Designing a minibinder against a STAS/SEC14 domain-containing protein

A tryptophan on one of the target's helices is the landmark of this site, with side chains from several binder strands gathered around its ring. The target is a STAS/SEC14 domain-containing protein from Alphaproteobacteria, possibly a single domain of it, and the binder has 87 residues. Every structure and outcome here is computed, and none is measured.

Target sequence: MIKLEVISPGVLKIIAPVKLSADDFAHLAQKLDSILKHEGKVRVLIDATQLDGWDSTAALEQHAAFVKTHQKRVERIAVIAQHDWQHWLVGAVKVFLHPQIRVFDKSAADQALQWITDRSPKAAETWNTSTV

Starting binder: MVVDKPLKLEIDGLTFNFKSAAKVPSNIYFFLAEYIDEDGDEYPALAFFRKKKDGFDKGHVSVNKSDDDEKFELTKEIVEKLLKMFE

Modelled complex:
Amino acid sequence: MIKLEVISPGVLKIIAPVKLSADDFAHLAQKLDSILKHEGKVRVLIDATQLDGWDSTAALEQHAAFVKTHQKRVERIAVIAQHDWQHWLVGAVKVFLHPQIRVFDKSAADQALQWITDRSPKAAETWNTSTV
Amino acid sequence: MVVDKPLKLEIDGLTFNFKSAAKVPSNIYFFLAEYIDEDGDEYPALAFFRKKKDGFDKGHVSVNKSDDDEKFELTKEIVEKLLKMFE
Repeated sequence: MIKLEVISPGVLKIIAPVKLSADDFAHLAQKLDSILKHEGKVRVLIDATQLDGWDSTAALEQHAAFVKTHQKRVERIAVIAQHDWQHWLVGAVKVFLHPQIRVFDKSAADQALQWITDRSPKAAETWNTSTV
Repeated sequence: MVVDKPLKLEIDGLTFNFKSAAKVPSNIYFFLAEYIDEDGDEYPALAFFRKKKDGFDKGHVSVNKSDDDEKFELTKEIVEKLLKMFE
């Protein structure tokens, strides 16, 4: 089952299950809409390290619909990924999406957290010369 | 499994230049392409379907034109050609 945690005001953590279901997105949408009543926009940290895909085509379609409905309410997305297909998919979809999206390997999870919580424009770029 | 292989296909009479693809567990496949409209302008496109024993679940290629998406259904013939990117 997908899990949503609040890290700090306006910063959410989503923990993906081994397989995503259509019901996961119904629950996620309900929780996210409640938060968005108060926050305006949010930043999201996604732990996808356990994720092995979707249990059905319906789950894929619900995932896409969820993203389309909510993407303009999301400022940044950090994805913690473990497998090559996850890295590929994030890279492929980010050109279609409004939020700033970065993918981080499992070994760089602390960097993902630092980036998603950093409220300073370009502060991470000033301190870190490696950007991809 | 990720592959980088060019494949030009016509879908509904429109040109799609596929560039790379990924096979995801559960027999789900994603394909990244450029759609070329009648004026020659290029737009990003993403296709996916789930392969089944005797075919596939309904598959689409979605084209992003600014804030609007256009969807084109994949035929069995197109799905078979796309799967050959992994051979």

That tryptophan is W88. With target W85, L89, A92, V93, V95 and F96 it forms a mostly hydrophobic helical surface, which the binder covers with a sheet. Beside it lie target T57 and L60, also helical, and a more polar edge formed by the loop from D52 to S56 and by K19. Each step makes several binder mutations in the running best, and they are carried forward only if the result ranks higher.

Step 1 makes A22Q, S26P and N64H, and the design ranks lower. The glutamine reaches target W85 as well as W88, but the loop proline cannot keep serine's hydrogen bond to target K19, and the histidine loses asparagine's bond to the target's F96 backbone. These polar losses may outweigh the added reach.

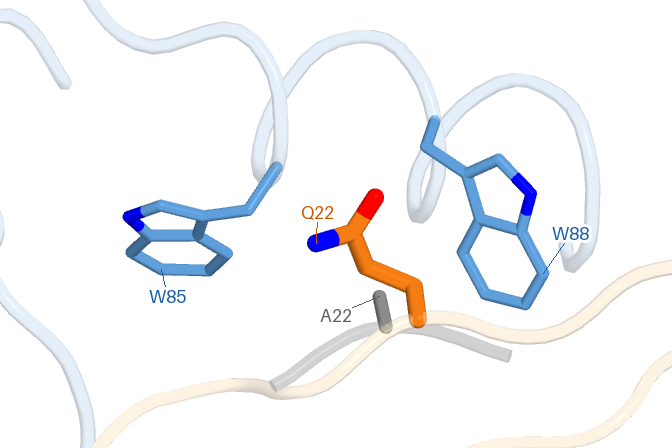
A22Q near target W85 and W88, with the old side chain in gray, the new one in orange and target residues in blue. Only one of the repeated predictions is pictured each time, with dashes for its possible hydrogen bonds; a bond that most other predictions lack is treated as absent in the text.

In step 2, V2I, I28T and G59E leave predicted affinity about the same. Isoleucine at 2 keeps target D84 and W88 but leaves W85, threonine at 28 gives up target W54, and the glutamate only grazes target T57. Binder R50 settles against target S56 and L60, perhaps compensating.

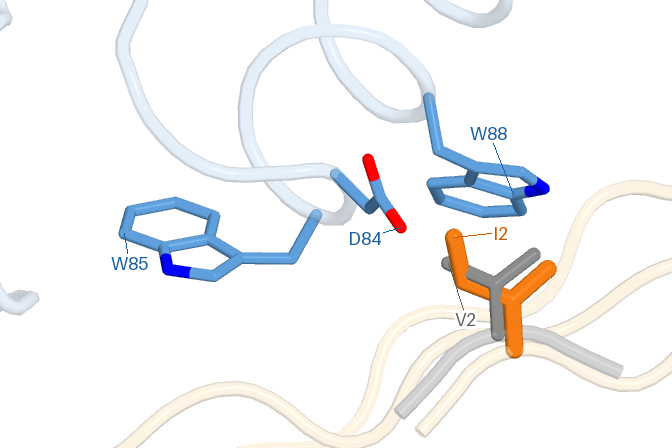
V2I with target D84, W85 and W88.

Step 3 combines A22L, A45L and S62I, and predicted affinity decreases. Leucine at 22 adds target W85, isoleucine at 62 meets target F96, and position 45 stays peripheral. Only binder V2's contact with target D84 is lost, so the contacts do not readily explain the decline.

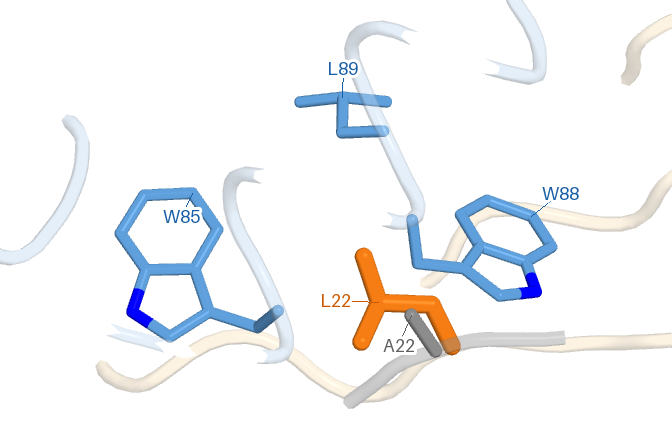
A22L with target W85, W88 and L89.

Step 4, with P25M, A45W and D69I, is computed to be unfavorable. The loop proline rests against target D52 and W85, whereas methionine turns toward K19 and G53. Binder V24 and I28 lose target W54, and S26 loses its bond to target K19, suggesting that proline's rigidity positions its neighbors. The other two mutations add no real contact.

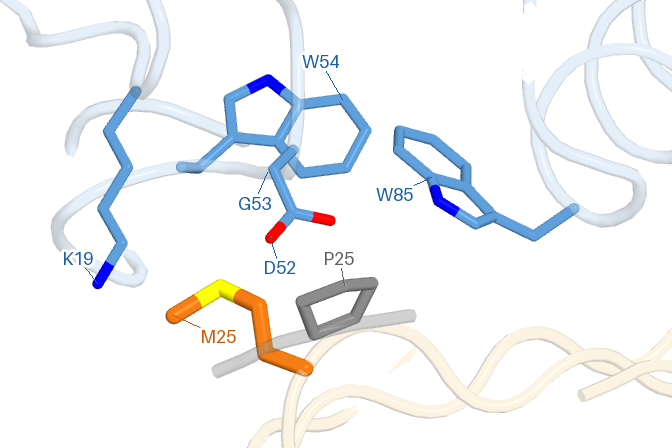
P25M with target K19, D52, G53, W54 and W85.

With A21E, F30M and D57S in step 5, the design ranks far lower. No reliable bound arrangement emerges, so the new contacts cannot be read. In the running best, binder F30 sits among target W54, L60, W88 and L89, and binder D57 hydrogen-bonds to target T57. Losing either could matter, as could placing a charge near target W88.

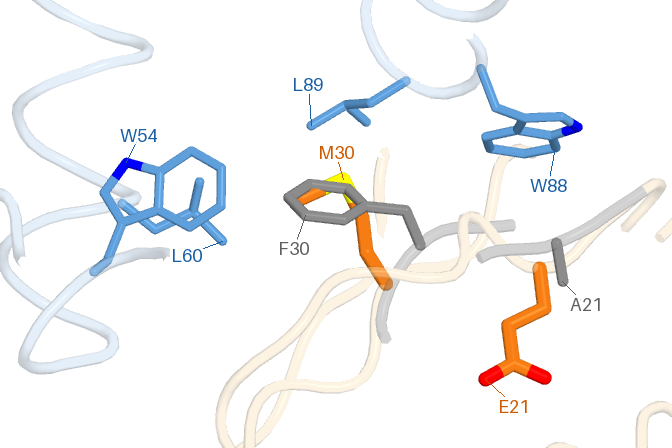
F30M and A21E with target W54, L60, W88 and L89.

Step 6 brings L32V, P44A and D57E, and the ranking is essentially unchanged. Valine still reaches target W88 and A92, alanine keeps F96 but not V95, and glutamate preserves the bond to T57. Binder R50 also bonds to the target's D55 backbone. Conservative changes seem tolerable at these positions.

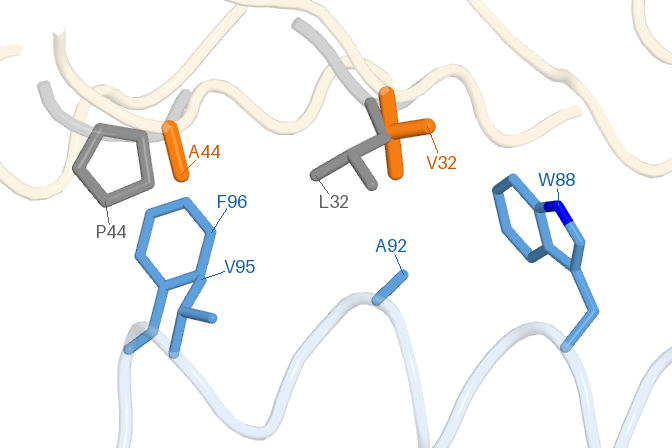
L32V and P44A with target W88, A92, V95 and F96.

For step 7, S20A, I28Y and N64G give about the same predicted affinity. The tyrosine keeps target W54, adds L60, and hydrogen-bonds to the backbone of W54, S56 and T57. However, alanine and glycine give up the bonds to target W88 and the F96 backbone, and binder V24 leaves target W54. Gains and losses may cancel.

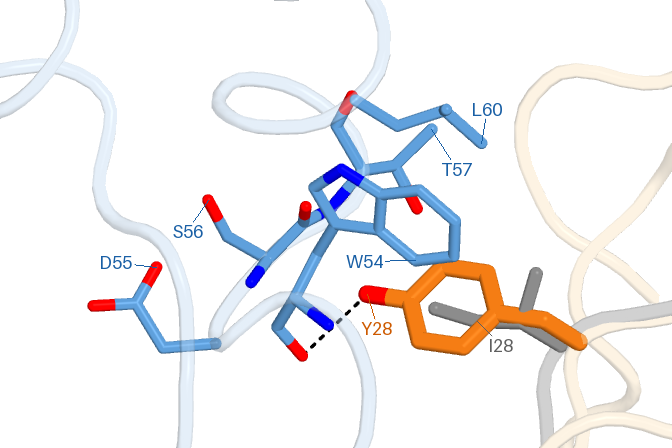
I28Y with target W54, D55, S56, T57 and L60.

Step 8 introduces K23L, L46Y and F48Y, and predicted affinity is much lower. The tyrosines meet the same partners as before, target F96 and L60 respectively, while position 23 loses its faint touch on target W85. Hydroxyl groups may be costly on this hydrophobic face. Binder V2 and V24 also lose contacts, hinting at a shifted sheet.

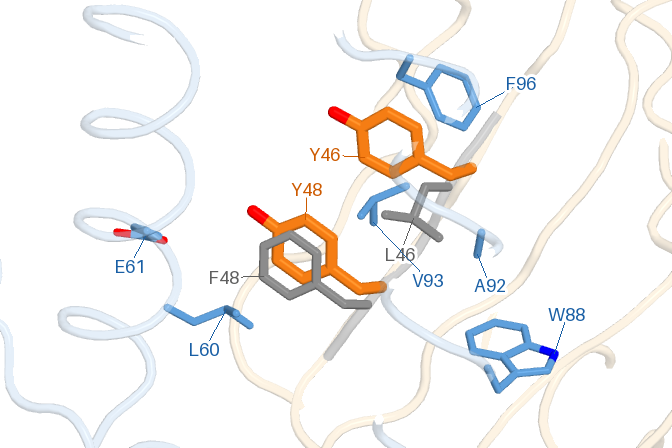
L46Y and F48Y with target L60, E61, W88, A92, V93 and F96.

In step 9, R50Y, N64K and E80D increase predicted affinity. Arginine at 50 only skims the target, whereas the tyrosine lies against target S56 and T57, perhaps because a flat ring settles there more easily than a flexible, charged chain. Lysine at 64 keeps contact with target F96 without the backbone bond, and position 80 is away from the interface. Binder S26 trades its bond to target K19 for one to the W54 backbone. No mutation can be credited alone, and all three enter the running best.

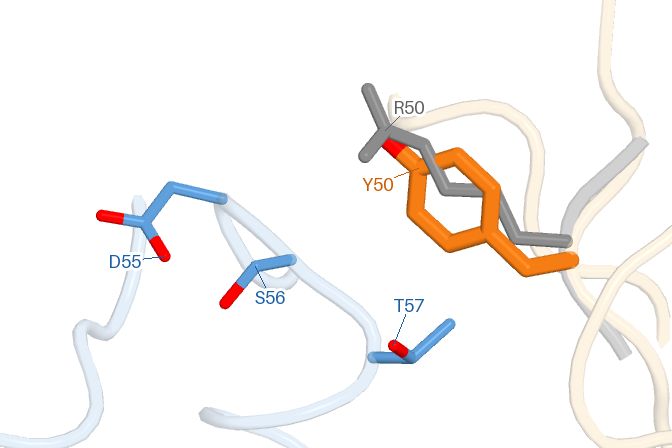
R50Y with target D55, S56 and T57.

Step 10 tries A22V, S26M and F31L, and the result ranks lower. Serine at 26 fits against target G53 and bonds to the W54 backbone, while methionine loses both and meets D55. Binder I28 and F30 also leave target W54, and binder D57 loses its bond to target T57. Valine adds target W85 and position 31 stays marginal, so a disturbed loop is a plausible cause.

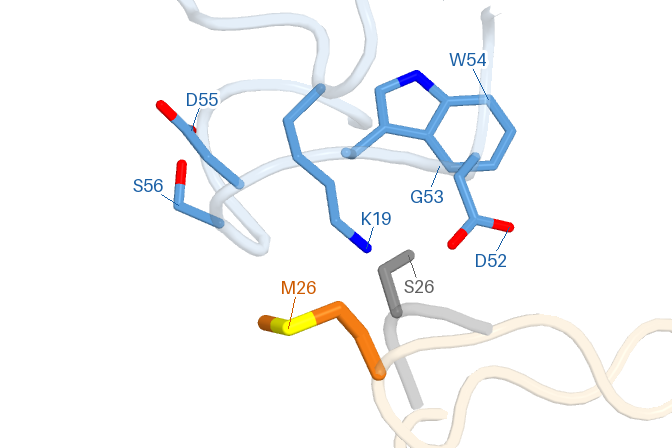
S26M with target K19, D52, G53, W54, D55 and S56.

The combination of S26A, F30W and Y50L in step 11 is computed to be unfavorable. Alanine loses the bond to the target's W54 backbone. Tryptophan keeps target W88 and L89 and reaches V93, but abandons W54 and L60, as if too large for phenylalanine's place. Leucine at 50 trades target S56 for L60, which binder F48 no longer contacts.

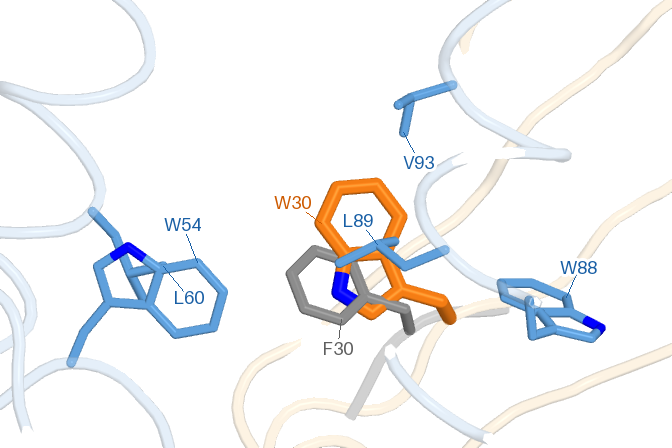
F30W with target W54, L60, W88, L89 and V93.

Predicted affinity decreases with step 12's A33G, Y50L and K64N. Leucine only brushes target T57, where tyrosine covers S56 and T57, and binder K58 loses target T57 and E61. The restored asparagine touches target F96 without regaining its backbone bond. Losing the ring may matter, though glycine at 33, away from the target, could also loosen its strand.

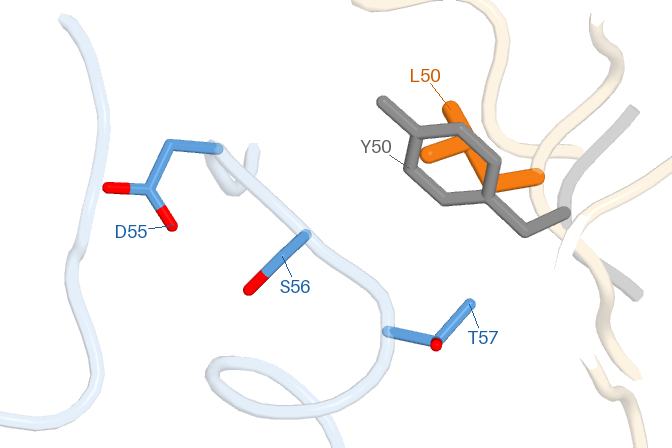
Y50L with target D55, S56 and T57.

Step 13 makes V24T, S62I and V79M, and the design ranks higher. Threonine keeps valine's contact with target W85 but not W54, and binder A22 now reaches target W85 too. A valine-sized residue with a hydroxyl may suit the border of the polar loop. Position 62 still only grazes target F96, and 79 stays off the interface, so the contacts explain little of the gain. All three are carried forward, including S62I, which was also part of the lower-ranked step 3.

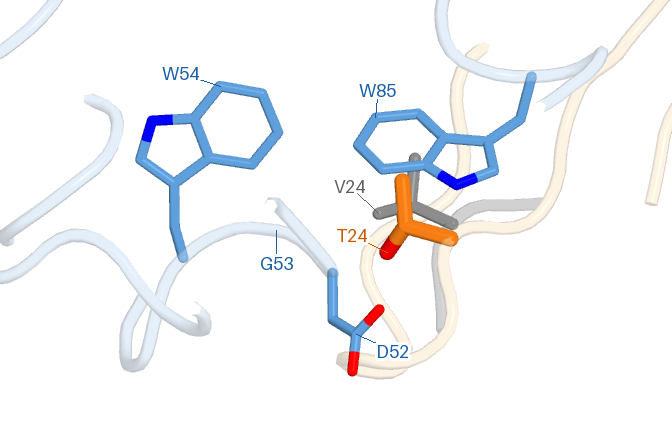
V24T with target D52, G53, W54 and W85.

In step 14, F30N, F31Y and A45N lower predicted affinity sharply. Asparagine at 30 keeps target W88 and L89 but cannot span to W54 and L60, and it probably leaves a polar amide in a hydrophobic hollow. Binder I28 loses target L60 and P44 loses target V95. Positions 31 and 45 remain marginal.

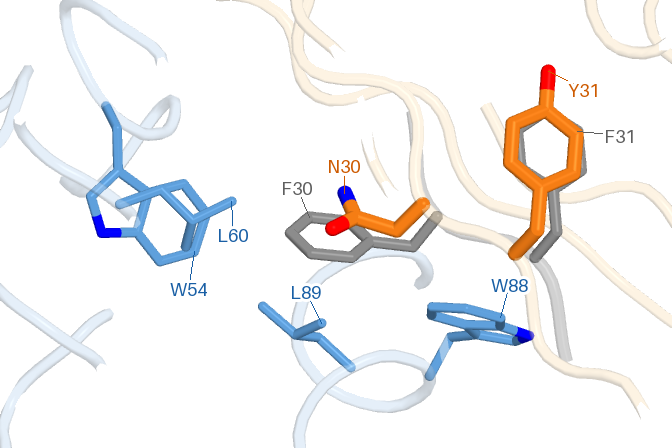
F30N and F31Y with target W54, L60, W88 and L89.

Step 15, made up of F30M, A45E and K64L, ranks far lower. Methionine retains all of phenylalanine's partners and adds target W85, while leucine at 64 adds target V93. Yet binder V2, I28 and P44 each lose ground, and the glutamate finds no partner. A flexible chain may replace a flat ring poorly even with the same neighbors, though the new charge could also be responsible.

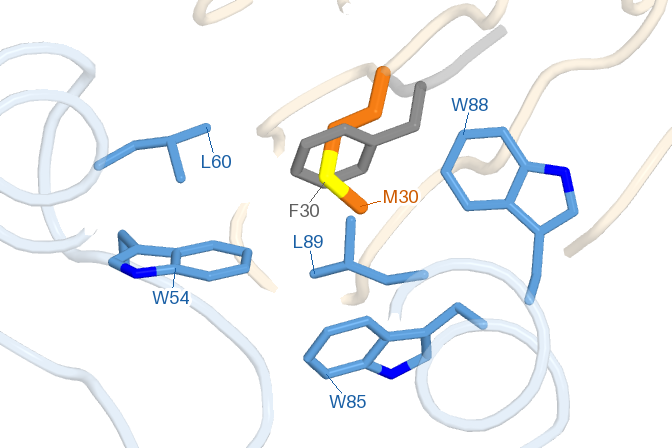
F30M with target W54, L60, W85, W88 and L89.

With A21G, F30S and Y50L in step 16, predicted affinity is lower. Serine at 30 keeps only target W88, presumably leaving a gap by W54, L60 and L89. Positions 21 and 50 touch the target lightly both before and after. The contacts do not show why this costs less than steps 14 and 15.

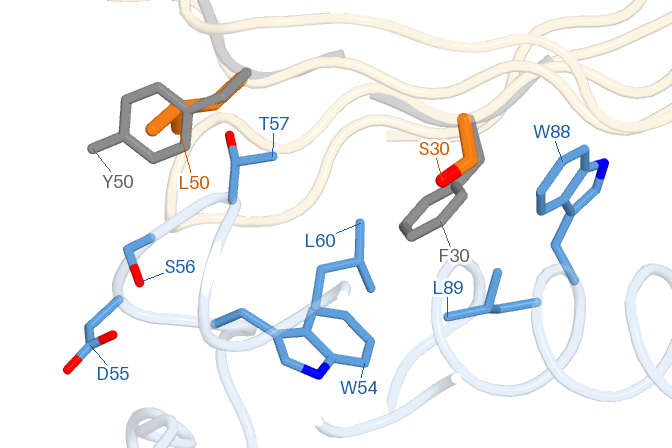
F30S and Y50L with target W54, D55, S56, T57, L60, W88 and L89.

Step 17 pairs S20Y with F30W and Y50R, and is computed to be strongly unfavorable. Tyrosine at 20 loses serine's hydrogen bond to target W88 and nearly all contact with it. Tryptophan at 30 again misses target W54, and binder V2 and A22 leave target W85. Arginine gains a bond to target T57, but the larger rings may crowd the sheet around target W88.

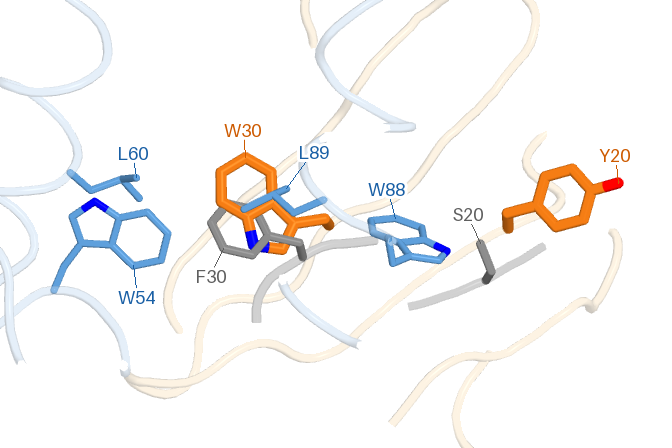
F30W and S20Y with target W54, L60, W88 and L89.

K23I, T24N and S26W make up step 18, and predicted affinity decreases steeply. In the running best, S26 nestles against target G53 and bonds to the backbone of both D52 and W54. Tryptophan loses those bonds and leans on target K19 and D52 instead, suggesting a poor fit to this loop. Asparagine at 24 gains its own bond to the target's D52 backbone, position 23 stays peripheral, and binder V2 and A22 lose target W85.

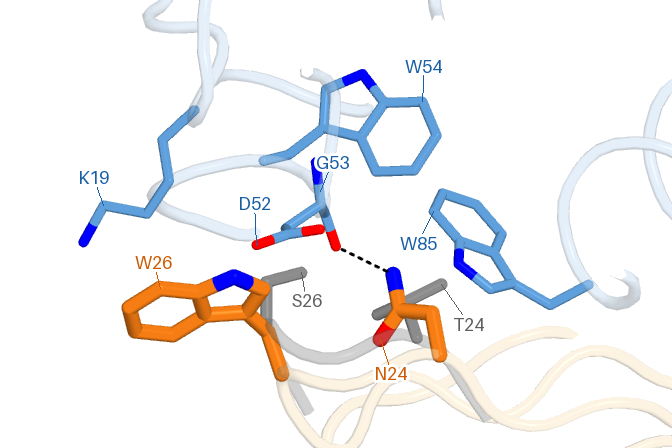
S26W and T24N with target K19, D52, G53, W54 and W85.

In step 19, A21L, I28M and P44W rank far lower. Each keeps its old partners: a light touch on target W88 for 21, W54 and L60 for 28, and V95 for 44. Binder V2, however, loses target D84, W85 and W88 altogether. The added bulk may displace the first strand, but the contacts do not identify which mutation does so.

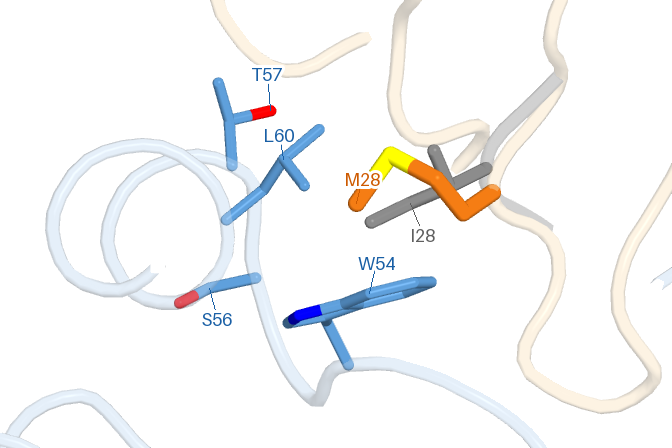
I28M with target W54, S56, T57 and L60.

The best design overall comes from step 13. It carries V24T, R50Y, S62I, N64K, V79M and E80D, ranks higher than the start, and has a confidently predicted interface.

Final binder: MVVDKPLKLEIDGLTFNFKSAAKTPSNIYFFLAEYIDEDGDEYPALAFFYKKKDGFDKGHVIVKKSDDDEKFELTKEIMDKLLKMFE

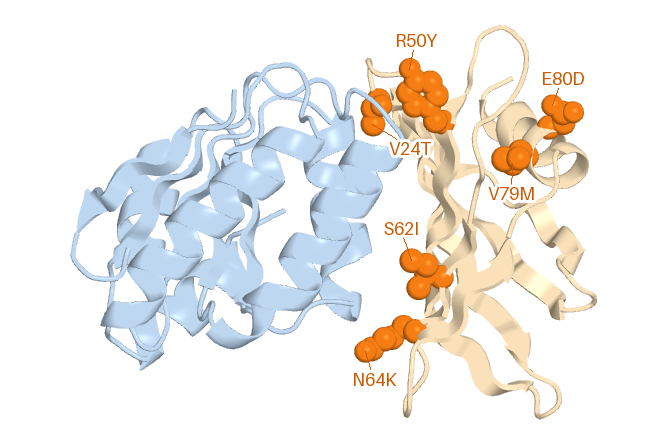
The whole final complex, with the target in pale blue, the binder in pale orange and side chains that differ from the start as orange spheres.

The predictions favor a hydrophobic sheet centered on binder F30, which bridges target W54, L60, W88 and L89. Every design that replaces it ranks lower, though always with other mutations present. Around target W85 and W88 they favor compact binder residues: V2, S20 with its hydrogen bond, A22 and T24. Binder I28, L32, P44, L46 and F48 complete the nonpolar cover from target W54 and L60 to V95 and F96, with some latitude at 28, 32 and 44.

At the polar edge, the predictions favor binder P25 and S26 against the target's D52 to W54 loop, and an acidic residue at binder 57 to bond with target T57. Binder Y50 near target T57 and K64 on target F96 are worth keeping, though they arrive together and Y50's contact is light in the final model. The predictions argue against replacing S26, enlarging A22, putting tyrosines at both 46 and 48, or changing the barely engaged alanines at 21 and 45. Extra contacts alone are a poor guide here, since several designs gain them and still rank lower.